The target is large ribosomal subunit protein eL31 from unclassified Candidatus Micrarchaeota.

Target sequence: MERVYTFNLREAYKKPYYKRANYAVRLLRKLVVRHLKSEDVKIDPALAEFVRASGQPKPRVKVKAAKFEGGTVKVQLA

Starting minibinder, the first template: QNQEELPSPEDVEEAIRLLQAAVDEGDRDEFVIIVNEYLNDGVIPDEIADRIYDVDDIEEGLQILKEFLEEVKAAQQ

Backbone model:
């Protein structure tokens, strides 16, 4: 099963600058867990780098999340 | 103005009830996650979500959504 989500990561920009990248990735993971109901989430490195490296990122990130047999969820940029 | 349809007041009221629980516990992380859920469901418009995220106090954030509910109710009259 594969779905597209647009997640708003604006909350990360309220964090001190040195926490923003890690918080943004953690928030993304939590959102995927909540929407796909699986703790086994694998975030594609390109997506993680996009989220971490954006100095002036748009607060919204569009992702493609696929849930596989066994419950693993793979998430990538849409 | 035809890009997005307004949500039903009932859907906004449900979002408010769940967010109120997070406010009552002081759980900003849960608050933020619930806002994203309703954003993806089309219940909270992106502009409203941005305003909610911009305030530090989640009680104030919830008040923004309550004001939006009143707008939705007025539009449905």
């Amino acid at each position: 099963m594969e779905r597209v989500y647009t997640f708003n990561l604006r909350e990360a920009y309220k964090k001190p600058y040195y926490k923003r990248a890690n918080y943004a990735v953690r928030l993304l993971r939590k959102l995927v867990v909540r929407h796909l109901k699986s703790e086994d989430v694998k975030i594609d490195p390109a997506l993680a780098e996009f989220v971490r490296a954006s100095g002036q990122p748009k607060p919204r990130v569009k992702v493609k999340a696929a849930k596989f047999e066994g419950g693993t969820v793979k998430v990538q940029l849409a | 103005q035809n890009q997005e349809e307004l949500p039903s007041p009932e859907d906004v009221e449900e979002a408010i009830r769940l967010l109120q629980a997070a406010v009552d516990e002081g759980d900003r992380d849960e608050f933020v996650i619930i806002v994203n859920e309703y954003l993806n469901d089309g219940v909270i418009p992106d502009e409203i979500a941005d305003r909610i995220y911009d305030v530090d106090d989640i009680e104030e954030g919830l008040q923004i959504l309550k004001e939006f509910l009143e707008e939705v109710k007025a539009a449905q009259q």

All structures and effects here are computed predictions, with no laboratory measurement.

## Mutant 1

Asp29→Trp/Ile33→Val/Asn40→Leu/Asp46→Glu alters binder residues that contact, respectively, the target's Lys30, Leu31 and Arg34, Tyr5 and Thr6, and Arg60. Binding is expected to fall sharply. No reliable complex emerges, and no single mutation can be blamed.

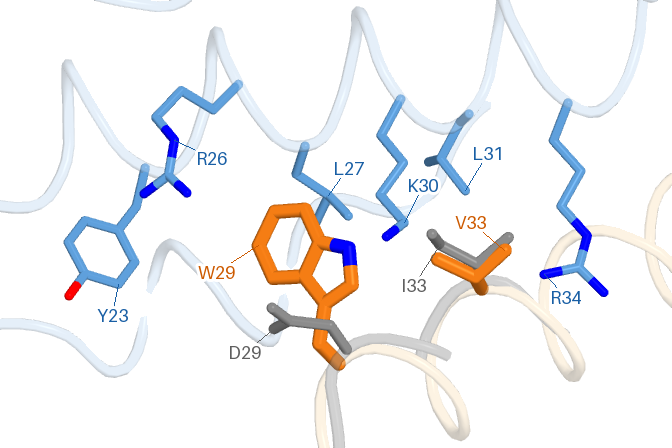
Asp29→Trp/Ile33→Val near target Lys30, Leu31 and Arg34, with old side chains gray, new ones orange and target residues blue. Dashes in these pictures mark polar contacts in a single prediction; some don't hold up in repeat predictions, and the text doesn't count them.

## Mutant 2

In Tyr53→Leu/Glu67→Asp, only the tyrosine has steady target partners, packing against Asn8 and Arg10 and making a backbone hydrogen bond to Lys14. Predicted binding is essentially unaffected, so the template stays. Leucine keeps these contacts, suggesting the ring is dispensable, though binder Asp46 loses its salt bridge to target Arg60.

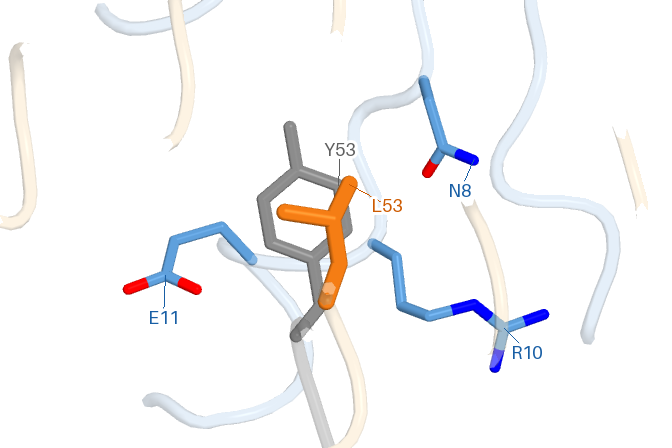
Tyr53→Leu beside target Asn8, Arg10 and Glu11.

## Mutant 3

Glu30→Asp/Asn40→Leu/Asp46→Ala changes the acids paired with target Arg34 and Arg60, and the amide bonded to the target's Thr6 backbone. The modelled mutant seems a far weaker binder, with no dependable pose. Leucine and alanine side chains cannot make the old polar bonds, which may contribute.

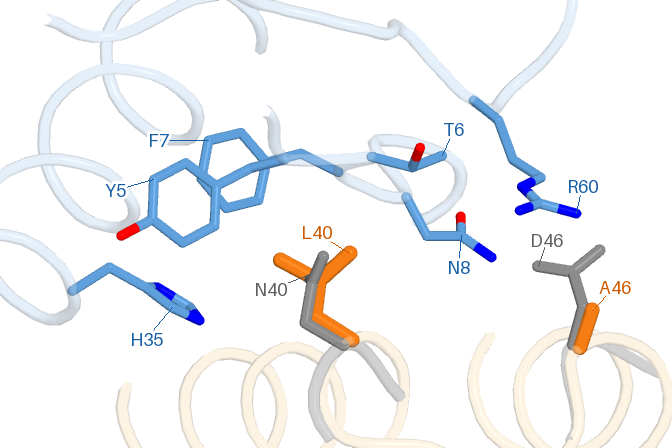
Asn40→Leu/Asp46→Ala overlaid on the template's pose, near target Tyr5, Thr6 and Arg60.

## Mutant 4

Gln3→Pro/Asp29→Glu/Asp46→Glu/Ala75→Glu lengthens the acids facing target Lys30 and Arg60 and changes two non-contacting positions. Affinity is expected to drop far below the template's. The binder cannot be placed reliably, and since both acids keep their charge, the contacts offer no clear explanation.

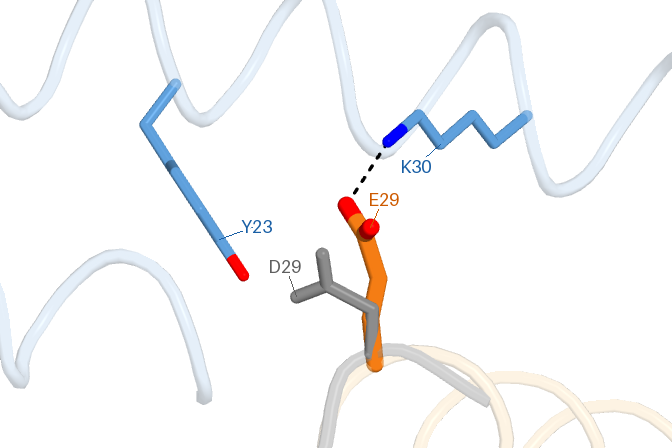
Asp29→Glu near target Tyr23 and Lys30.

## Mutant 5

Asp29→Glu/Glu37→Phe/Tyr53→Leu combines two earlier mutations with replacement of a glutamate that lies against target His35 and forms a salt bridge with target Arg34. Predicted binding is better, and this becomes the template.

Binder Glu29 reaches target Arg26 as well as Lys30, Phe37 rests on target Arg34 and His35, and Leu53 keeps the tyrosine's contacts. Because Leu53 looks neutral in mutant 2, the longer acid or the new ring probably helps, despite lost salt bridges at binder positions 37 and 46.

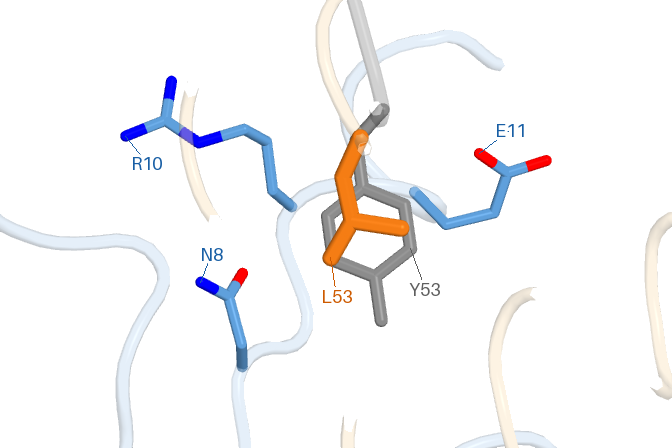
Tyr53→Leu with target Asn8, Arg10 and Glu11.

## Mutant 6

Next comes Gln3→Gly/Ala49→Ser/Asp54→Ala/Val55→Leu. Binder Ala49 grazes target Asn8, Asp54 pairs with target Arg10, and positions 54 and 55 make backbone hydrogen bonds to target Lys14. In the model this appears a stronger binder, and all four mutations carry forward.

Ser49 hydrogen-bonds to target Asn8, binder Leu39 meets target Thr6, and Asp46 regains its bridge to target Arg60. These gains may outweigh the polar bonds lost at position 54.

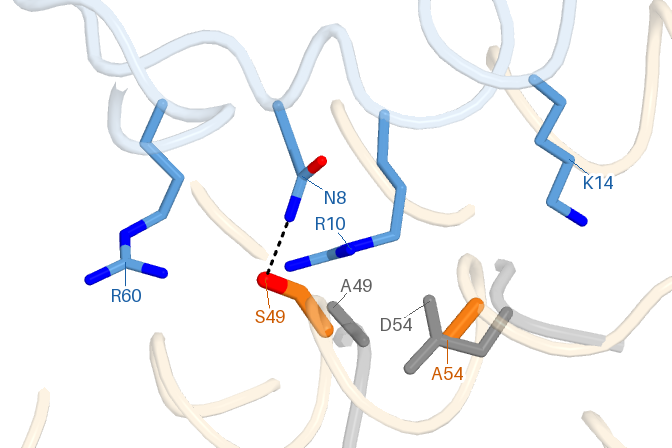
Asp54→Ala/Ala49→Ser among target Asn8, Arg10, Lys14 and Arg60.

## Mutant 7

Glu5→Pro/Asp46→Tyr/Ser49→Ala changes a non-contacting loop residue, the acid facing target Arg60 and the hydroxyl bonded to target Asn8. Binding is expected to decrease greatly. No trustworthy pose remains, plausibly because two neighbouring polar links disappear together.

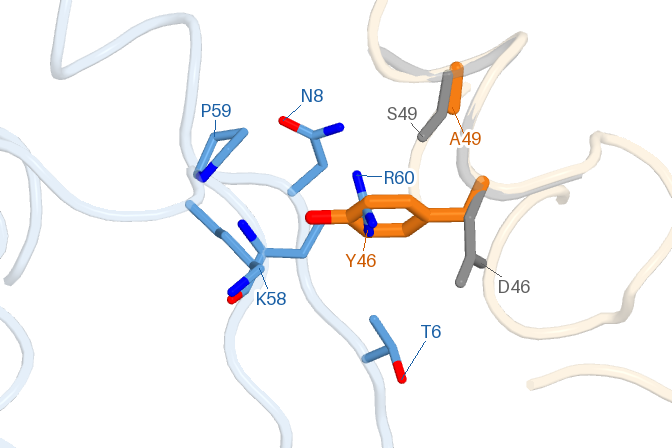
Asp46→Tyr/Ser49→Ala superimposed on the template's pose, near target Asn8 and Arg60.

## Mutant 8

Of the residues replaced in Asp41→Gln/Asp46→Thr/Asp57→Glu/Leu69→Arg, only Asp46 steadily touches the target, at Arg60. Computed binding is much worse, with no convincing complex. Losing the acid could be responsible, or arginine in place of a helical leucine could disturb the binder's fold.

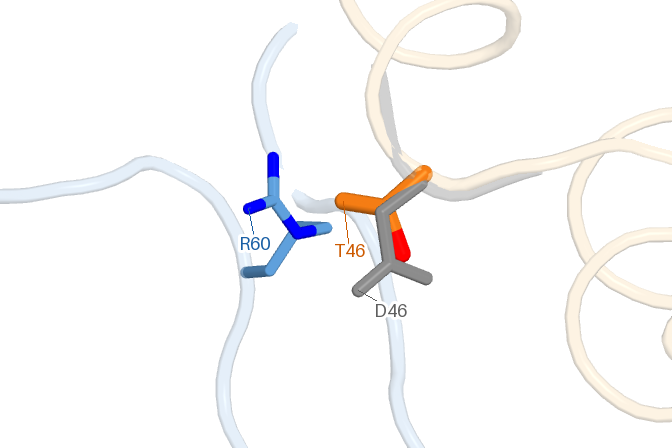
Asp46→Thr laid onto the template's pose, beside target Arg60.

## Mutant 9

Ile33→Glu/Asn36→Phe/Leu53→Asn replaces an isoleucine against target Lys30 and Arg34, an asparagine bonded to the target's Asn8 backbone, and a leucine against target Asn8 and Arg10. The mutant looks far weaker when modelled, and its placement is uncertain. Two hydrophobic contacts turn polar while a hydrogen-bonding amide becomes a bulky ring, any of which might spoil the fit.

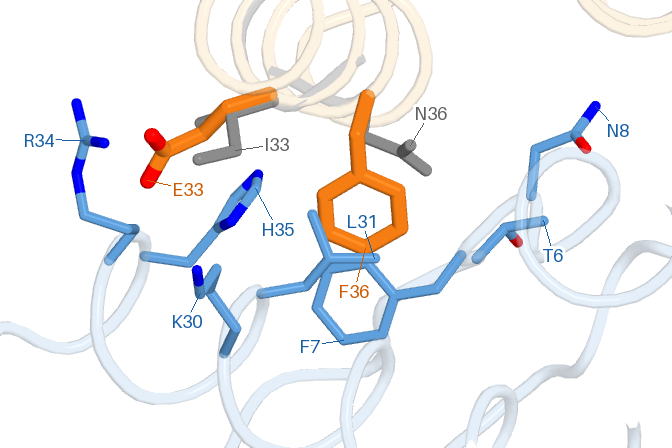
Ile33→Glu/Asn36→Phe on the template's pose, near target Asn8, Leu31 and Arg34.

## Mutant 10

Gly3→Asn/Phe37→Met/Ala54→Asp/Leu55→Val changes a non-contacting glycine and residues touching target His35, Arg10 and Lys14, respectively. Binding is expected to stay about level, and the template is kept. Met37 still covers target His35, and Asp54 restores the bridge to target Arg10 without net benefit, suggesting that this bridge is optional.

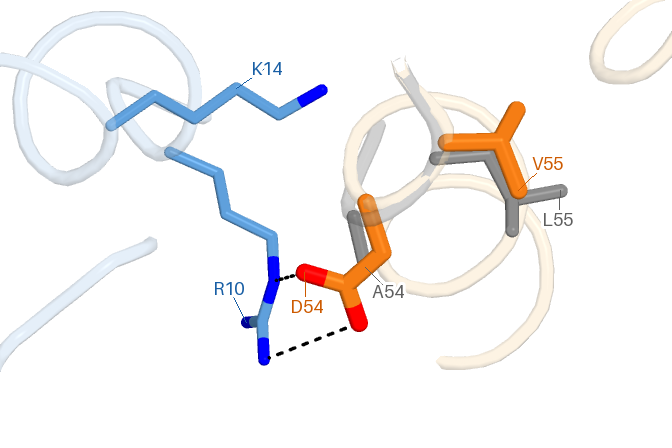
Ala54→Asp/Leu55→Val beside target Arg10 and Lys14.

## Mutant 11

Glu29→Gly/Glu30→Tyr/Asn36→Arg/Asp50→Gln replaces the acids paired with target Lys30, Arg34 and Arg60, plus the amide bonded to the target's Asn8 backbone. Predicted binding is far worse, without a settled pose. Removing three negative charges and adding a positive one probably suits this basic surface poorly.

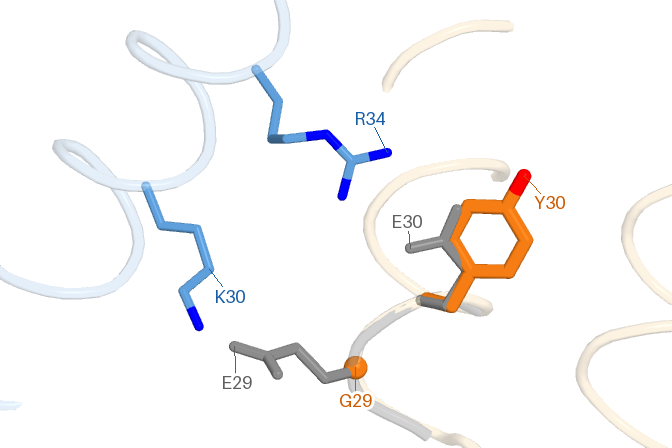
Glu30→Tyr/Glu29→Gly overlaid on the template's pose, near target Lys30 and Arg34.

## Mutant 12

Ala22→Ile/Ile64→Val affects the binder's first and fourth helices, at positions without steady target contact. The modelled mutant seems a stronger binder and becomes the template. Neither new residue engages the target, and binder Asn40 loses a backbone hydrogen bond to target Arg3. The contacts do not explain the gain, though altered packing within the binder might.

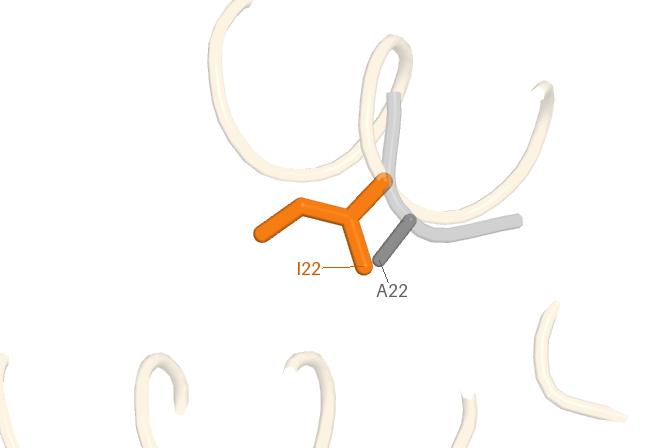
Ala22→Ile, with no target residue close enough to draw.

## Mutant 13

Asp50→Thr/Leu55→Met replaces an acid linked to target Asn8, Arg10 and Arg60, and a leucine whose backbone bonds to target Lys14. Binding is expected to decline steeply, and no reliable pose is found. Methionine retains the backbone, so the missing acid is the likelier cause, although it is not tested alone.

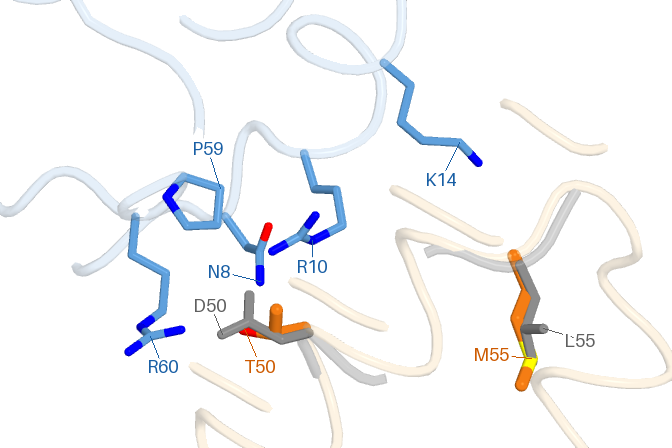
Asp50→Thr/Leu55→Met on the template's pose, near target Asn8, Arg10, Lys14 and Arg60.

## Mutant 14

In Arg28→Glu/Phe37→Met/Ala54→Arg, the old arginine pairs with target Glu11, the phenylalanine rests on target His35, and the alanine brushes target Arg10 and Lys14. Computed binding is worse.

Glu28 makes no steady contact, Arg54 sits against the like-charged target Arg10, and binder Asp56 loses its bridge to target Lys14. Met37 keeps its packing, so mismatched charges are the likely problem.

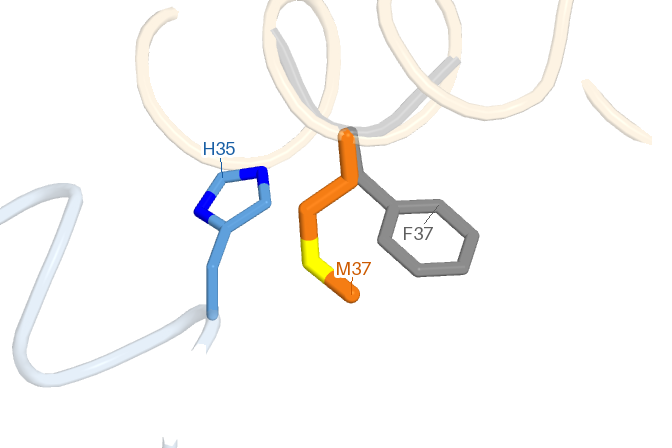
Phe37→Met beside target His35.

## Mutant 15

Phe37→Ile/Asp46→Glu/Ala54→Asp/Leu55→Val varies the residues facing target His35, Arg60, Arg10 and Lys14, respectively. In the model it seems little different as a binder, so the template stands. Ile37 and Val55 preserve their contacts, while Glu46 and Asp54 pair with target Arg60 and Arg10. Glutamate can apparently serve at position 46 in this setting, despite mutants 1 and 4.

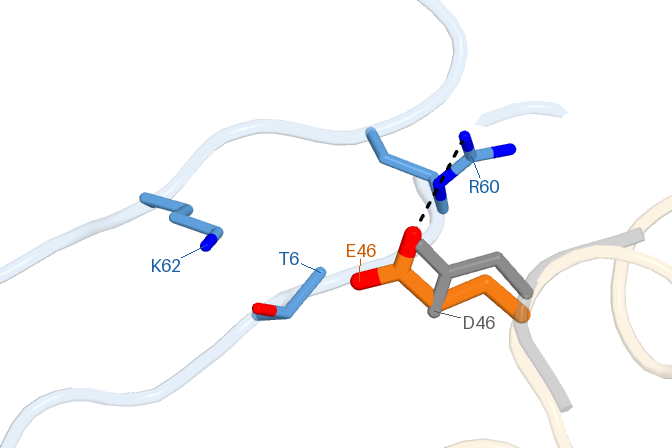
Asp46→Glu near target Thr6, Arg60 and Lys62.

## Mutant 16

Asp11→Ala/Tyr38→His/Asp41→Gln/Glu47→Asp changes four binder residues that lack lasting target contact. Binding is expected to increase, and the mutations are kept. The replacements form no steady contacts either, leaving the gain unexplained by the interface.

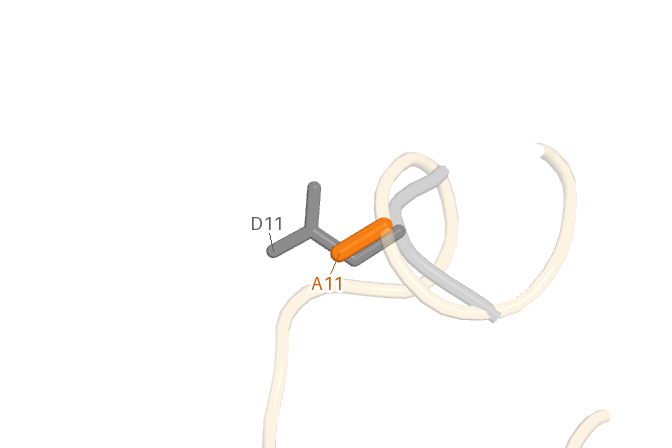
Asp11→Ala in the binder, with no target residue near enough to show.

## The resulting design

Mutant 16 is the best overall and also carries the mutations of mutants 5, 6 and 12. It has a confidently modelled interface and is predicted to bind far better than the starting design.

Final sequence: QNGEELPSPEAVEEAIRLLQAIVDEGDREEFVIIVNFHLNQGVIPDDISDRILALDDIEEGLQVLKEFLEEVKAAQQ

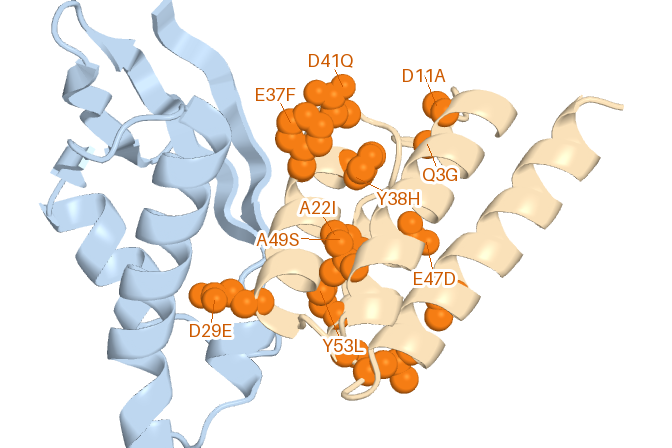
The final complex, with the target pale blue, the binder pale orange and side chains that differ from the start as orange spheres.

The predictions favor acidic side chains on the binder's second and third helices and the following loop. Binder Glu29, Glu30, Asp46 and Asp56 meet target Lys30, Arg34, Arg60 and Lys14, respectively, and Asp50 spans target Arg10 and Arg60. Binder Arg28 supplies the opposite charge for target Glu11.

They also favor compact hydrogen-bonding residues, binder Asn36, Asn40 and Ser49, along the target strand bearing Thr6 and Asn8. Hydrophobic side chains suit binder positions 33, 37 and 53, and the latter two apparently need no ring. Position 54 accepts alanine or aspartate, and positions outside the interface are worth varying too.

The changes to avoid, judging from predictions for combined mutations, are removing the acids at binder positions 46 and 50, replacing the amides at 36 and 40, and placing like charges opposite target Arg10 or Glu11.